User: What surface does the binder cover on this gamma-glutamylcyclotransferase family protein from a Gammaproteobacteria bacterium?

Target: MHQVFVYGTLKFGFANHDKMLKEERFLGSYVTIDQYPLVITGPWNSPVMFPEPGIGDFVFGEVYEVNEIKLKQLDEFEYVNLPQGFRRIKLRVKSHTDEVLIVEAYMRLRKFIKDIRSEYISNYQDKNYVHESLRRVSK

Starting binder, 64 residues: MKKKKKKDKERKKLMKLFRLALELLSKSSSSSSSRESYQERAQELIEKITKLQKKLRKKRKKEE

Co-folded model of the target and the binder:
Amino acid sequence: MHQVFVYGTLKFGFANHDKMLKEERFLGSYVTIDQYPLVITGPWNSPVMFPEPGIGDFVFGEVYEVNEIKLKQLDEFEYVNLPQGFRRIKLRVKSHTDEVLIVEAYMRLRKFIKDIRSEYISNYQDKNYVHESLRRVSK
Amino acid sequence: MKKKKKKDKERKKLMKLFRLALELLSKSSSSSSSRESYQERAQELIEKITKLQKKLRKKRKKEE
């Protein structure tokens, strides 16, 4: 079993949650122990965390427990097999009871991001994300 | 010294707000009848946390 920290569109109530994590065990809400840069990126208003601990803010997110099959599906969803895709990075997070977990999150190298549209944020709540299914529809 | 002690107090306040926000989010996931109330209260705290973190980042940049 794997513990995955999600901070963006995979969070409960956001665009990609139902597709990817609806059936997975929710472990709770957590905040990162280190600061991380979390920004909104173009052209689709995608939230992206950079693997640069100590820069930015402490980030709110959710932890889910997934098996190896689901983890591979998440890797494909996040394009882990491409050099410019996301990478699974280990980090420490804590709960409201100070429970510390070492979890994995999908982060992307800053050098592959050409369009940063926000300051550093601590909690992704933006509703302007353009879902992949909408990117090819001319309405 | 005085600046360091003030920073520690602000960091402690920030951590207390994190704990409260996380506690409310935990309650929202365990109670369907009160979920919206807990989520709204957590969102209000997270907005305060966001403002405080931005303020602390601006202070850190000026000191560097």
């Amino acid at each position: 079993m794997h513990q995955v920290f999600v901070y963006g569109t995979l969070k409960f109530g956001f665009a990609n949650h139902d597709k990817m994590l609806k059936e997975e065990r929710f472990l709770g809400s957590y905040v990162t122990i280190d600061q991380y840069p979390l920004v909104i990126t173009g052209p689709w208003n995608s939230p992206v965390m950079f693997p640069e601990p100590g820069i930015g803010d402490f980030v709110f997110g959710e932890v889910y427990e997934v098996n190896e099959i689901k983890l591979k599906q998440l890797d494909e969803f996040e394009y882990v097999n491409l050099p410019q895709g996301f990478r699974r990075i280990k980090l420490r997070v804590k709960s409201h009871t100070d429970e510390v977990l070492i979890v994995e999150a999908y982060m992307r190298l800053r050098k592959f991001i050409k369009d940063i549209r926000s300051e550093y944020i601590s909690n992704y709540q933006d509703k302007n994300y353009v879902h992949e299914s909408l990117r090819r529809v001319s309405k | 010294m005085k600046k360091k002690k003030k920073k520690d107090k602000e960091r402690k306040k920030l951590m207390k707000l994190f704990r409260l926000a996380l506690e409310l989010l935990s309650k929202s996931s365990s109670s369907s009848s009160s979920r919206e109330s807990y989520q709204e209260r957590a969102q209000e705290l997270i907005e305060k946390i966001t403002k405080l973190q931005k303020k602390l980042r601006k202070k850190r940049k000026k000191e560097e």

Advisor: The site spans strands bearing target S29, V31 and F60, and loops bearing F12, F58, H96 and N123. All structures and binding outcomes here are computed, not measured. Each step edits the template, the best design so far.

User: The starting binder has no reliable pose, so its Q53, in the second helix, has no known partner. What would you anticipate from Q53Y?

Advisor: A predicted improvement, making this the template. The tyrosine rests against target Q35 and F58, and its broad ring may help anchor the helix.

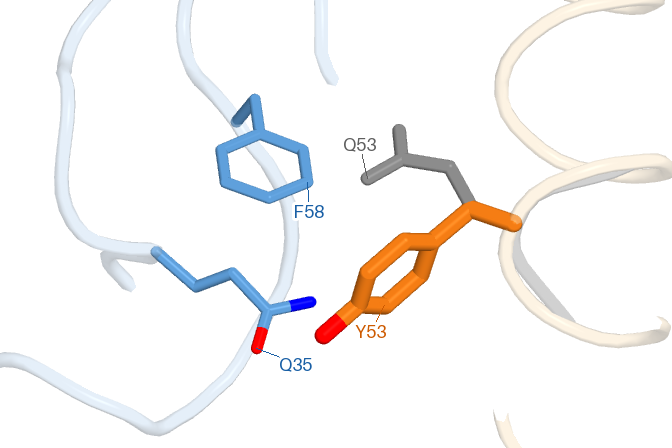
Q53Y near target Q35 and F58, with the old binder overlaid on the new pose (old side chain gray, new orange, target blue). These views use one predicted model apiece and draw its polar contacts as dashes; the text counts only contacts that most of the models share.

User: In the binder's first helix, E23 touches target H96, and S26 hydrogen-bonds through its backbone to target S29. Is E23K/S26D likely to be harmful?

Advisor: No, a large gain is predicted, and both edits are kept. Binder K23 still touches H96, while D26 hydrogen-bonds to target H96 and to both the backbone and side chain of S29. That network may help, though neither edit is tested alone.

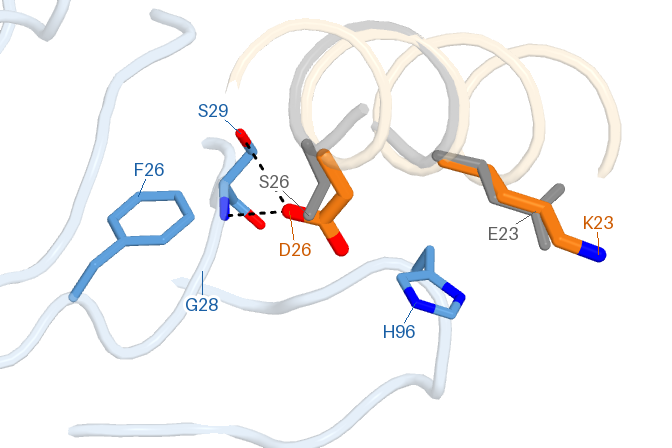
E23K/S26D with target F26, G28, S29 and H96.

User: Binder K23 lies against target H96. True or false: K23L would cost some binding.

Advisor: False; predicted binding holds, and the template stays. Leucine makes the same contact, so a positive charge seems unnecessary.

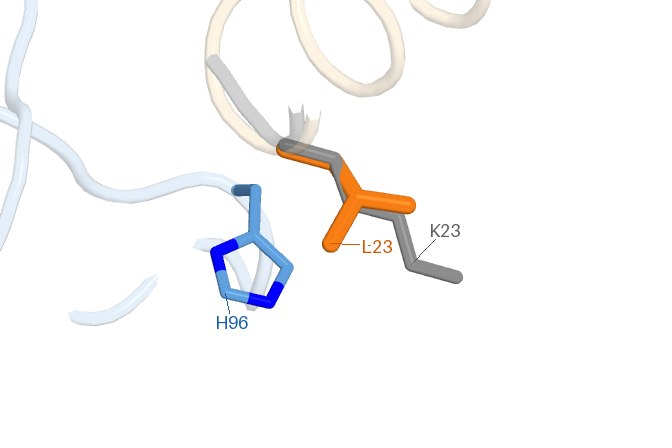
K23L beside target H96.

User: Binder F18 contacts target V31, F58 and F60; Q43 meets target N123 and Q125; I46 touches target F60 and N123. Would F18T/Q43N/I46V outcompete the template?

Advisor: No, it is predicted to lose heavily. Binder T18 reaches only F60, while N43 and V46 keep their partners. Smaller side chains may loosen the fit, but the blame can't be assigned yet.

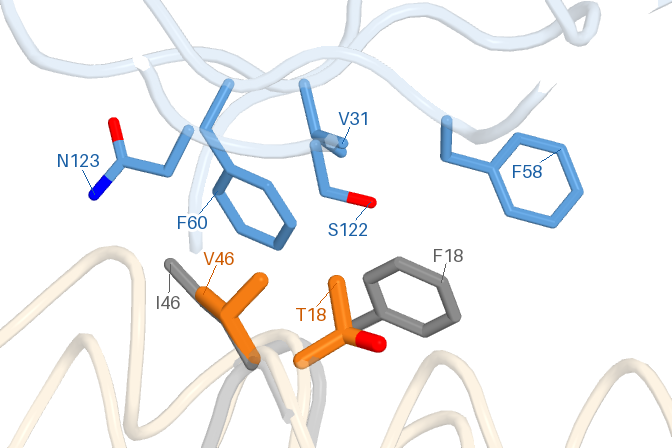
F18T and I46V with target V31, F58, F60 and N123.

User: What about just F18T/Q43N, from the same starting contacts?

Advisor: A predicted decline, though a milder one, which implicates I46V in the previous loss. Binder N43 hydrogen-bonds to target N123 and Q125, while T18 again misses V31 and F58, a possible cost.

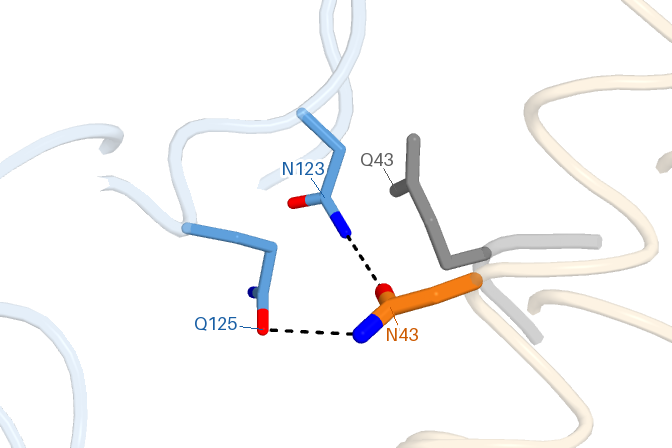
Q43N with target N123 and Q125.

User: Binder I46 sits on target F60 and N123. Is I46M likely to hurt?

Advisor: Yes, severely, by prediction. Methionine keeps both partners, so contacts alone don't explain it. Its flexible, unbranched chain may fit less snugly.

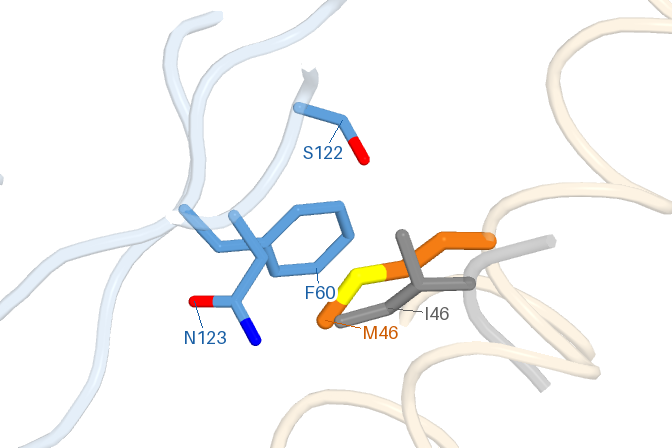
I46M with target F60, S122 and N123.

User: Binder F18 covers target V31, F58 and F60, and L22 nestles among target S29, Y30, V31, F60, S95 and H96. True or false: F18H/L22P would cost binding.

Advisor: True; the predicted loss is large, and no dependable pose remains. Proline probably disrupts the helix at a central contact, though histidine may contribute.

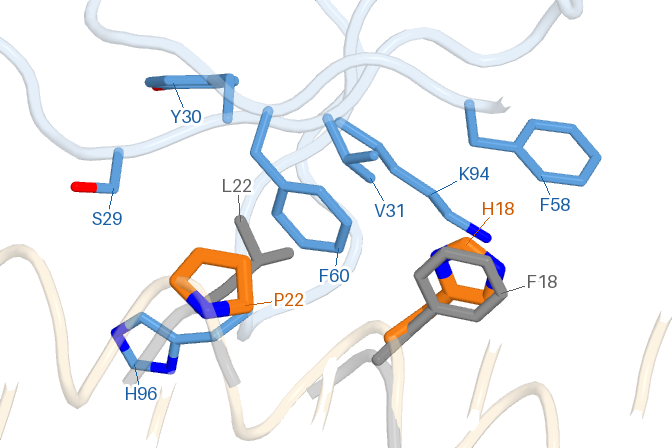
F18H/L22P overlaid on the earlier pose, near target V31, F58, F60 and H96.

User: Binder S29 touches target F26, Q43 meets target N123 and Q125, and T50 grazes target D57 and S122. Would S29M/Q43N/T50D beat the template?

Advisor: Yes, plausibly; it is predicted to bind better and becomes the template. Binder M29 spans target F12 and F26, a natural setting for a nonpolar chain. N43 hydrogen-bonds to target N123 and Q125, and D50 to S122, despite the like charge of nearby D57. Any of these could contribute.

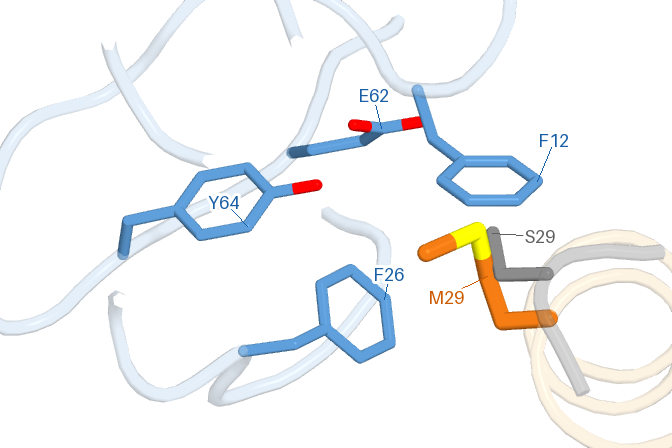
S29M with target F12, F26, E62 and Y64.

User: Binder M29 lies on target F12 and F26, R35 on target F12, and R57 brushes target Q35 and G56. What would you expect from M29I/R35Q/R57N?

Advisor: A predicted decline. Binder I29 keeps both rings and adds target E62, but Q35 scarcely reaches F12 and N57 has no lasting contact. Losing the arginines' reach may matter.

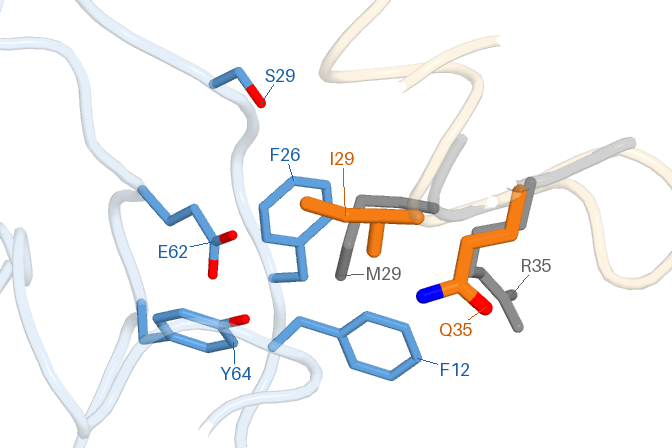
M29I and R35Q with target F12, F26 and E62.

User: Binder L25 only skims target S29 and F60. Is L25F likely to be harmful?

Advisor: Yes, a large loss is predicted. The ring does meet target F60, but its bulk may keep neighboring residues from seating well.

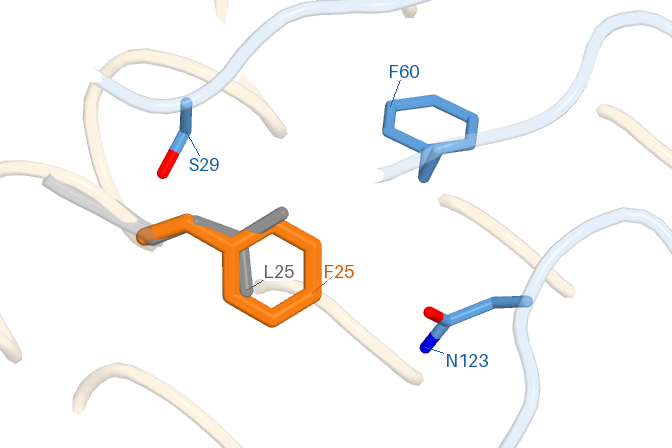
L25F with target S29, F60 and N123.

User: Binder M15 grazes target K94, K23 touches target H96, and I46 rests on target F60 and N123. True or false: M15Q/K23Q/I46M would cost binding.

Advisor: True, much of it in the prediction. Binder Q15 loses touch, Q23 and M46 keep their partners, and D50 loses its hydrogen bond to target S122. I46M is the main suspect, given its earlier result alone.

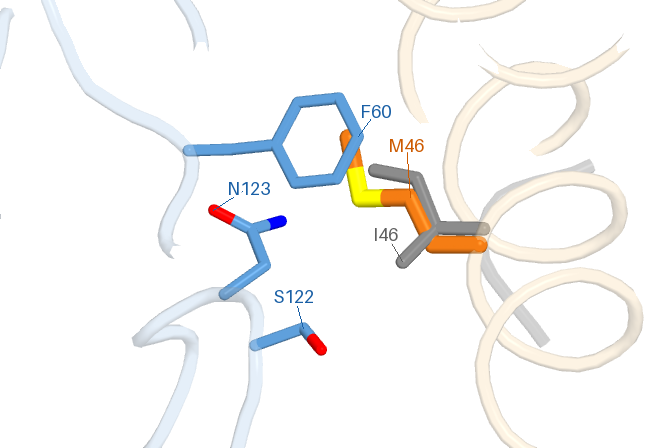
I46M with target F60, S122 and N123.

User: With binder I46 still on target F60 and N123, would I46V alone outcompete the template?

Advisor: No, it is expected to lose. Valine keeps F60 but misses N123 here, suggesting that isoleucine's length matters as well as its branching.

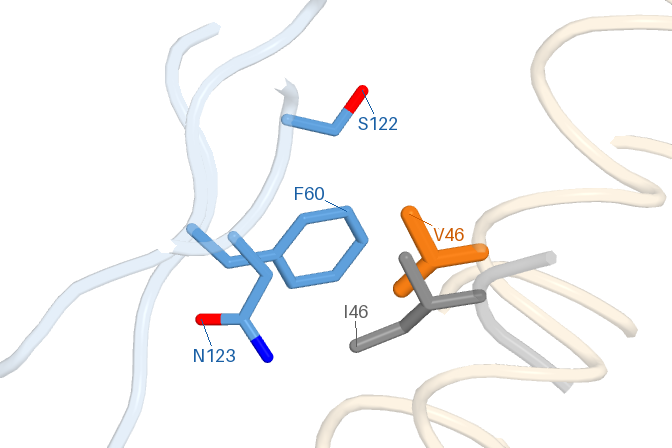
I46V with target F60, S122 and N123.

User: Binder D26 hydrogen-bonds to target S29 and H96, and N43 to target N123 and Q125, while M29 covers target F12 and F26. What would D26Y/M29K/N43Q do?

Advisor: Essentially nothing to predicted binding, so the template stays. Binder Y26 lies on target F26, G28 and H96 and bonds to S29 through its backbone, perhaps trading polar contacts for packing. Binder K29 still covers both rings, and Q43 keeps the bond to target N123.

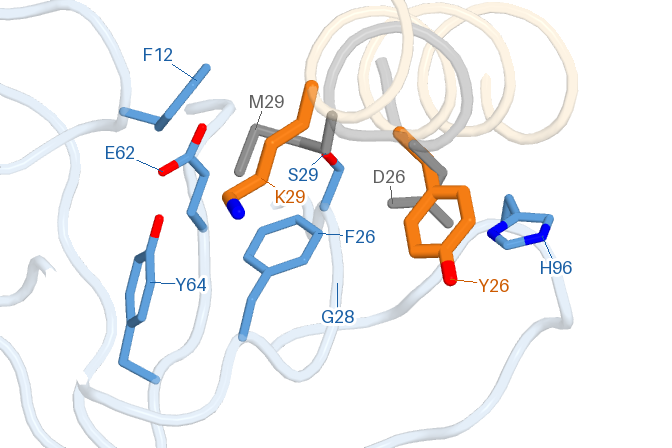
D26Y and M29K with target F12, F26, G28, S29 and H96.

User: Binder M15 has only a glancing contact with target K94. Is M15R likely to hurt?

Advisor: No, it is predicted to be neutral and isn't kept. Arginine finds no steady partner, so this position seems peripheral.

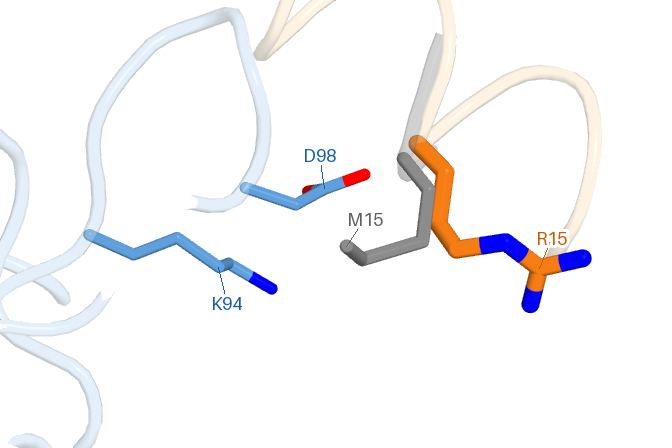
M15R near target K94 and D98.

User: Binder L22 sits among target S29, Y30, V31, F60, S95 and H96. Binder D26 bonds to target S29 and H96, and N43 to N123 and Q125. True or false: L22N/D26E/N43Y would cost binding.

Advisor: True; predicted binding falls sharply, and the pose shifts. Binder N22 bonds to target S29 and S95 but leaves Y30, V31 and F60. Binder E26 touches only target F26, and Y43 moves to target F12, F14 and E62. The new hydrogen bonds apparently can't replace the lost packing and polar contacts.

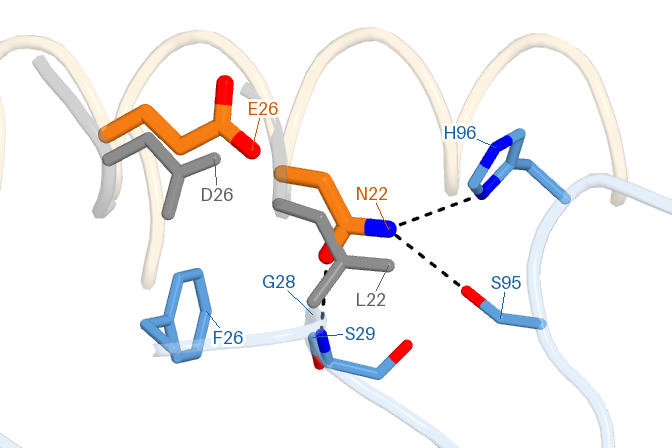
L22N and D26E near target F26, G28, S29 and S95, with the old binder overlaid on the new pose.

User: Binder F18 covers target V31, F58 and F60, I49 skims target F60, and L52 has no steady partner. Would F18S/I49V/L52V beat the template?

Advisor: Plausibly not; the predictions are evenly matched, and the template stands. Binder S18 touches only F60, and neither valine holds a contact. A new salt bridge from binder R57 to target D57 may compensate, but the ring at 18 appears dispensable here.

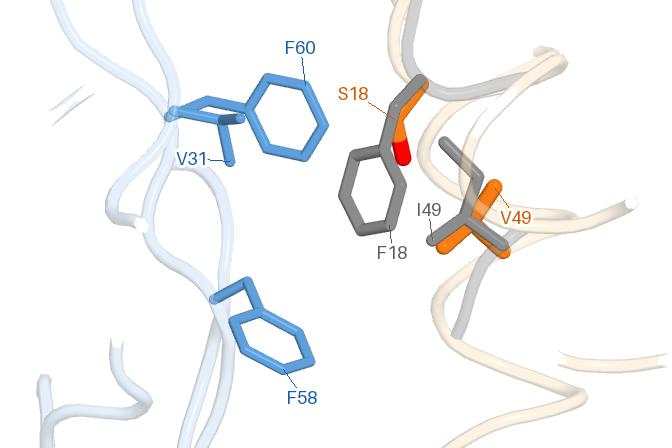
F18S and I49V with target V31, F58 and F60.

User: Binder F18 has those same partners, M29 spans target F12 and F26, and L45 has no regular contact. What would you anticipate from F18I/M29G/L45V?

Advisor: A predicted decline. Binder I18 keeps target V31 and F58 but loses F60, and neither G29 nor V45 engages the target. Glycine may both vacate the aromatic patch and weaken the helix.

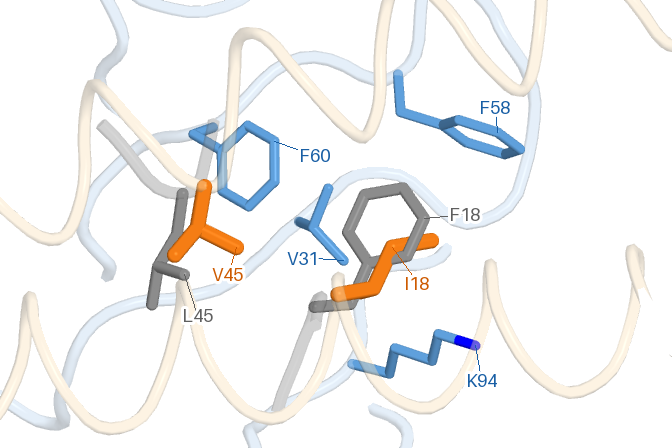
F18I and L45V with target V31, F58 and F60.

User: Binder F18 still lies on target V31, F58 and F60, while loop residue S31 and second-helix E44 have no steady partners. Is F18T/S31D/E44K likely to be harmful?

Advisor: No, it is predicted to help and becomes the template. Binder T18 touches target V31 and F60, while D31 and K44 stay off the interface. The contacts don't explain the gain, and F18T appeared in earlier losses, so it can't take the credit.

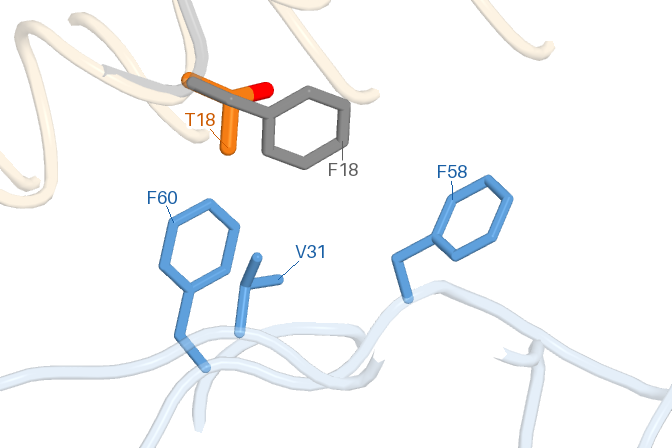
F18T with target V31, F58 and F60.

User: Binder T18 touches target V31 and F60, M29 target F12 and F26, and Y53 target F58. True or false: T18A/M29A/Y53Q would cost binding.

Advisor: True, with a large predicted loss. Binder A18 loses target V31, and A29 loses F12. Binder Q53 touches target D57 and F58, bonding to the latter's backbone, but undoes the first step's favorable edit. Thinner packing at all these positions may add up.

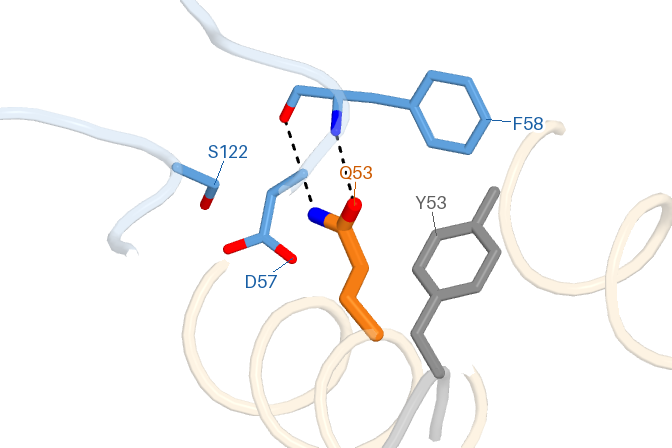
Y53Q with target D57, F58 and S122.

User: Which design comes out best, and what does this target want?

Advisor: The best carries F18T/E23K/S26D/S29M/S31D/Q43N/E44K/T50D/Y53Q's reverse, Q53Y, in place of the starting residues; it has a confident modelled interface and far better predicted binding than the start.

Final binder: MKKKKKKDKERKKLMKLTRLALKLLDKSMSDSSSRESYQERANKLIEKIDKLYKKLRKKRKKEE

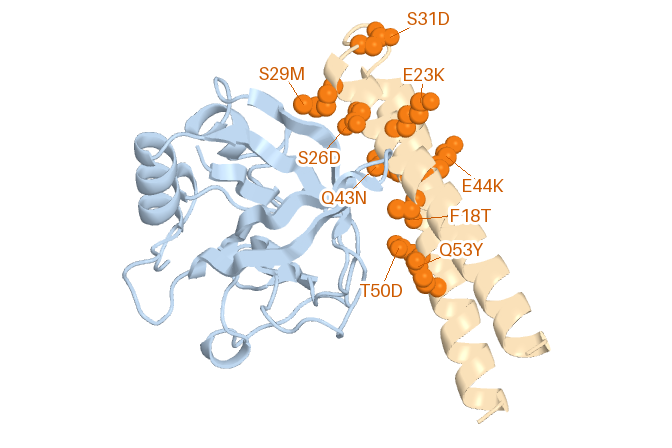
The final complex, target pale blue and binder pale orange, with side chains changed from the start as orange spheres.

The predictions favor a nonpolar center, with binder L22 against target Y30, V31 and F60, and I46 against F60 and N123. On the flanks they favor tyrosine at binder 53 for target F58, and a long chain such as methionine at binder 29 for target F12 and F26.

Polar contacts surround these: binder R19 pairs with target D98, D26 with S29, N43 with N123 and Q125, and D50 with S122, though none is tested alone. Binder positions 15 and 23 tolerate single changes, and 18 can be small in some combinations.

The predictions disfavor methionine or valine at binder 46 and phenylalanine at 25. With less certainty, since other edits accompany them, they also argue against proline or asparagine at 22 and glycine or alanine at 29.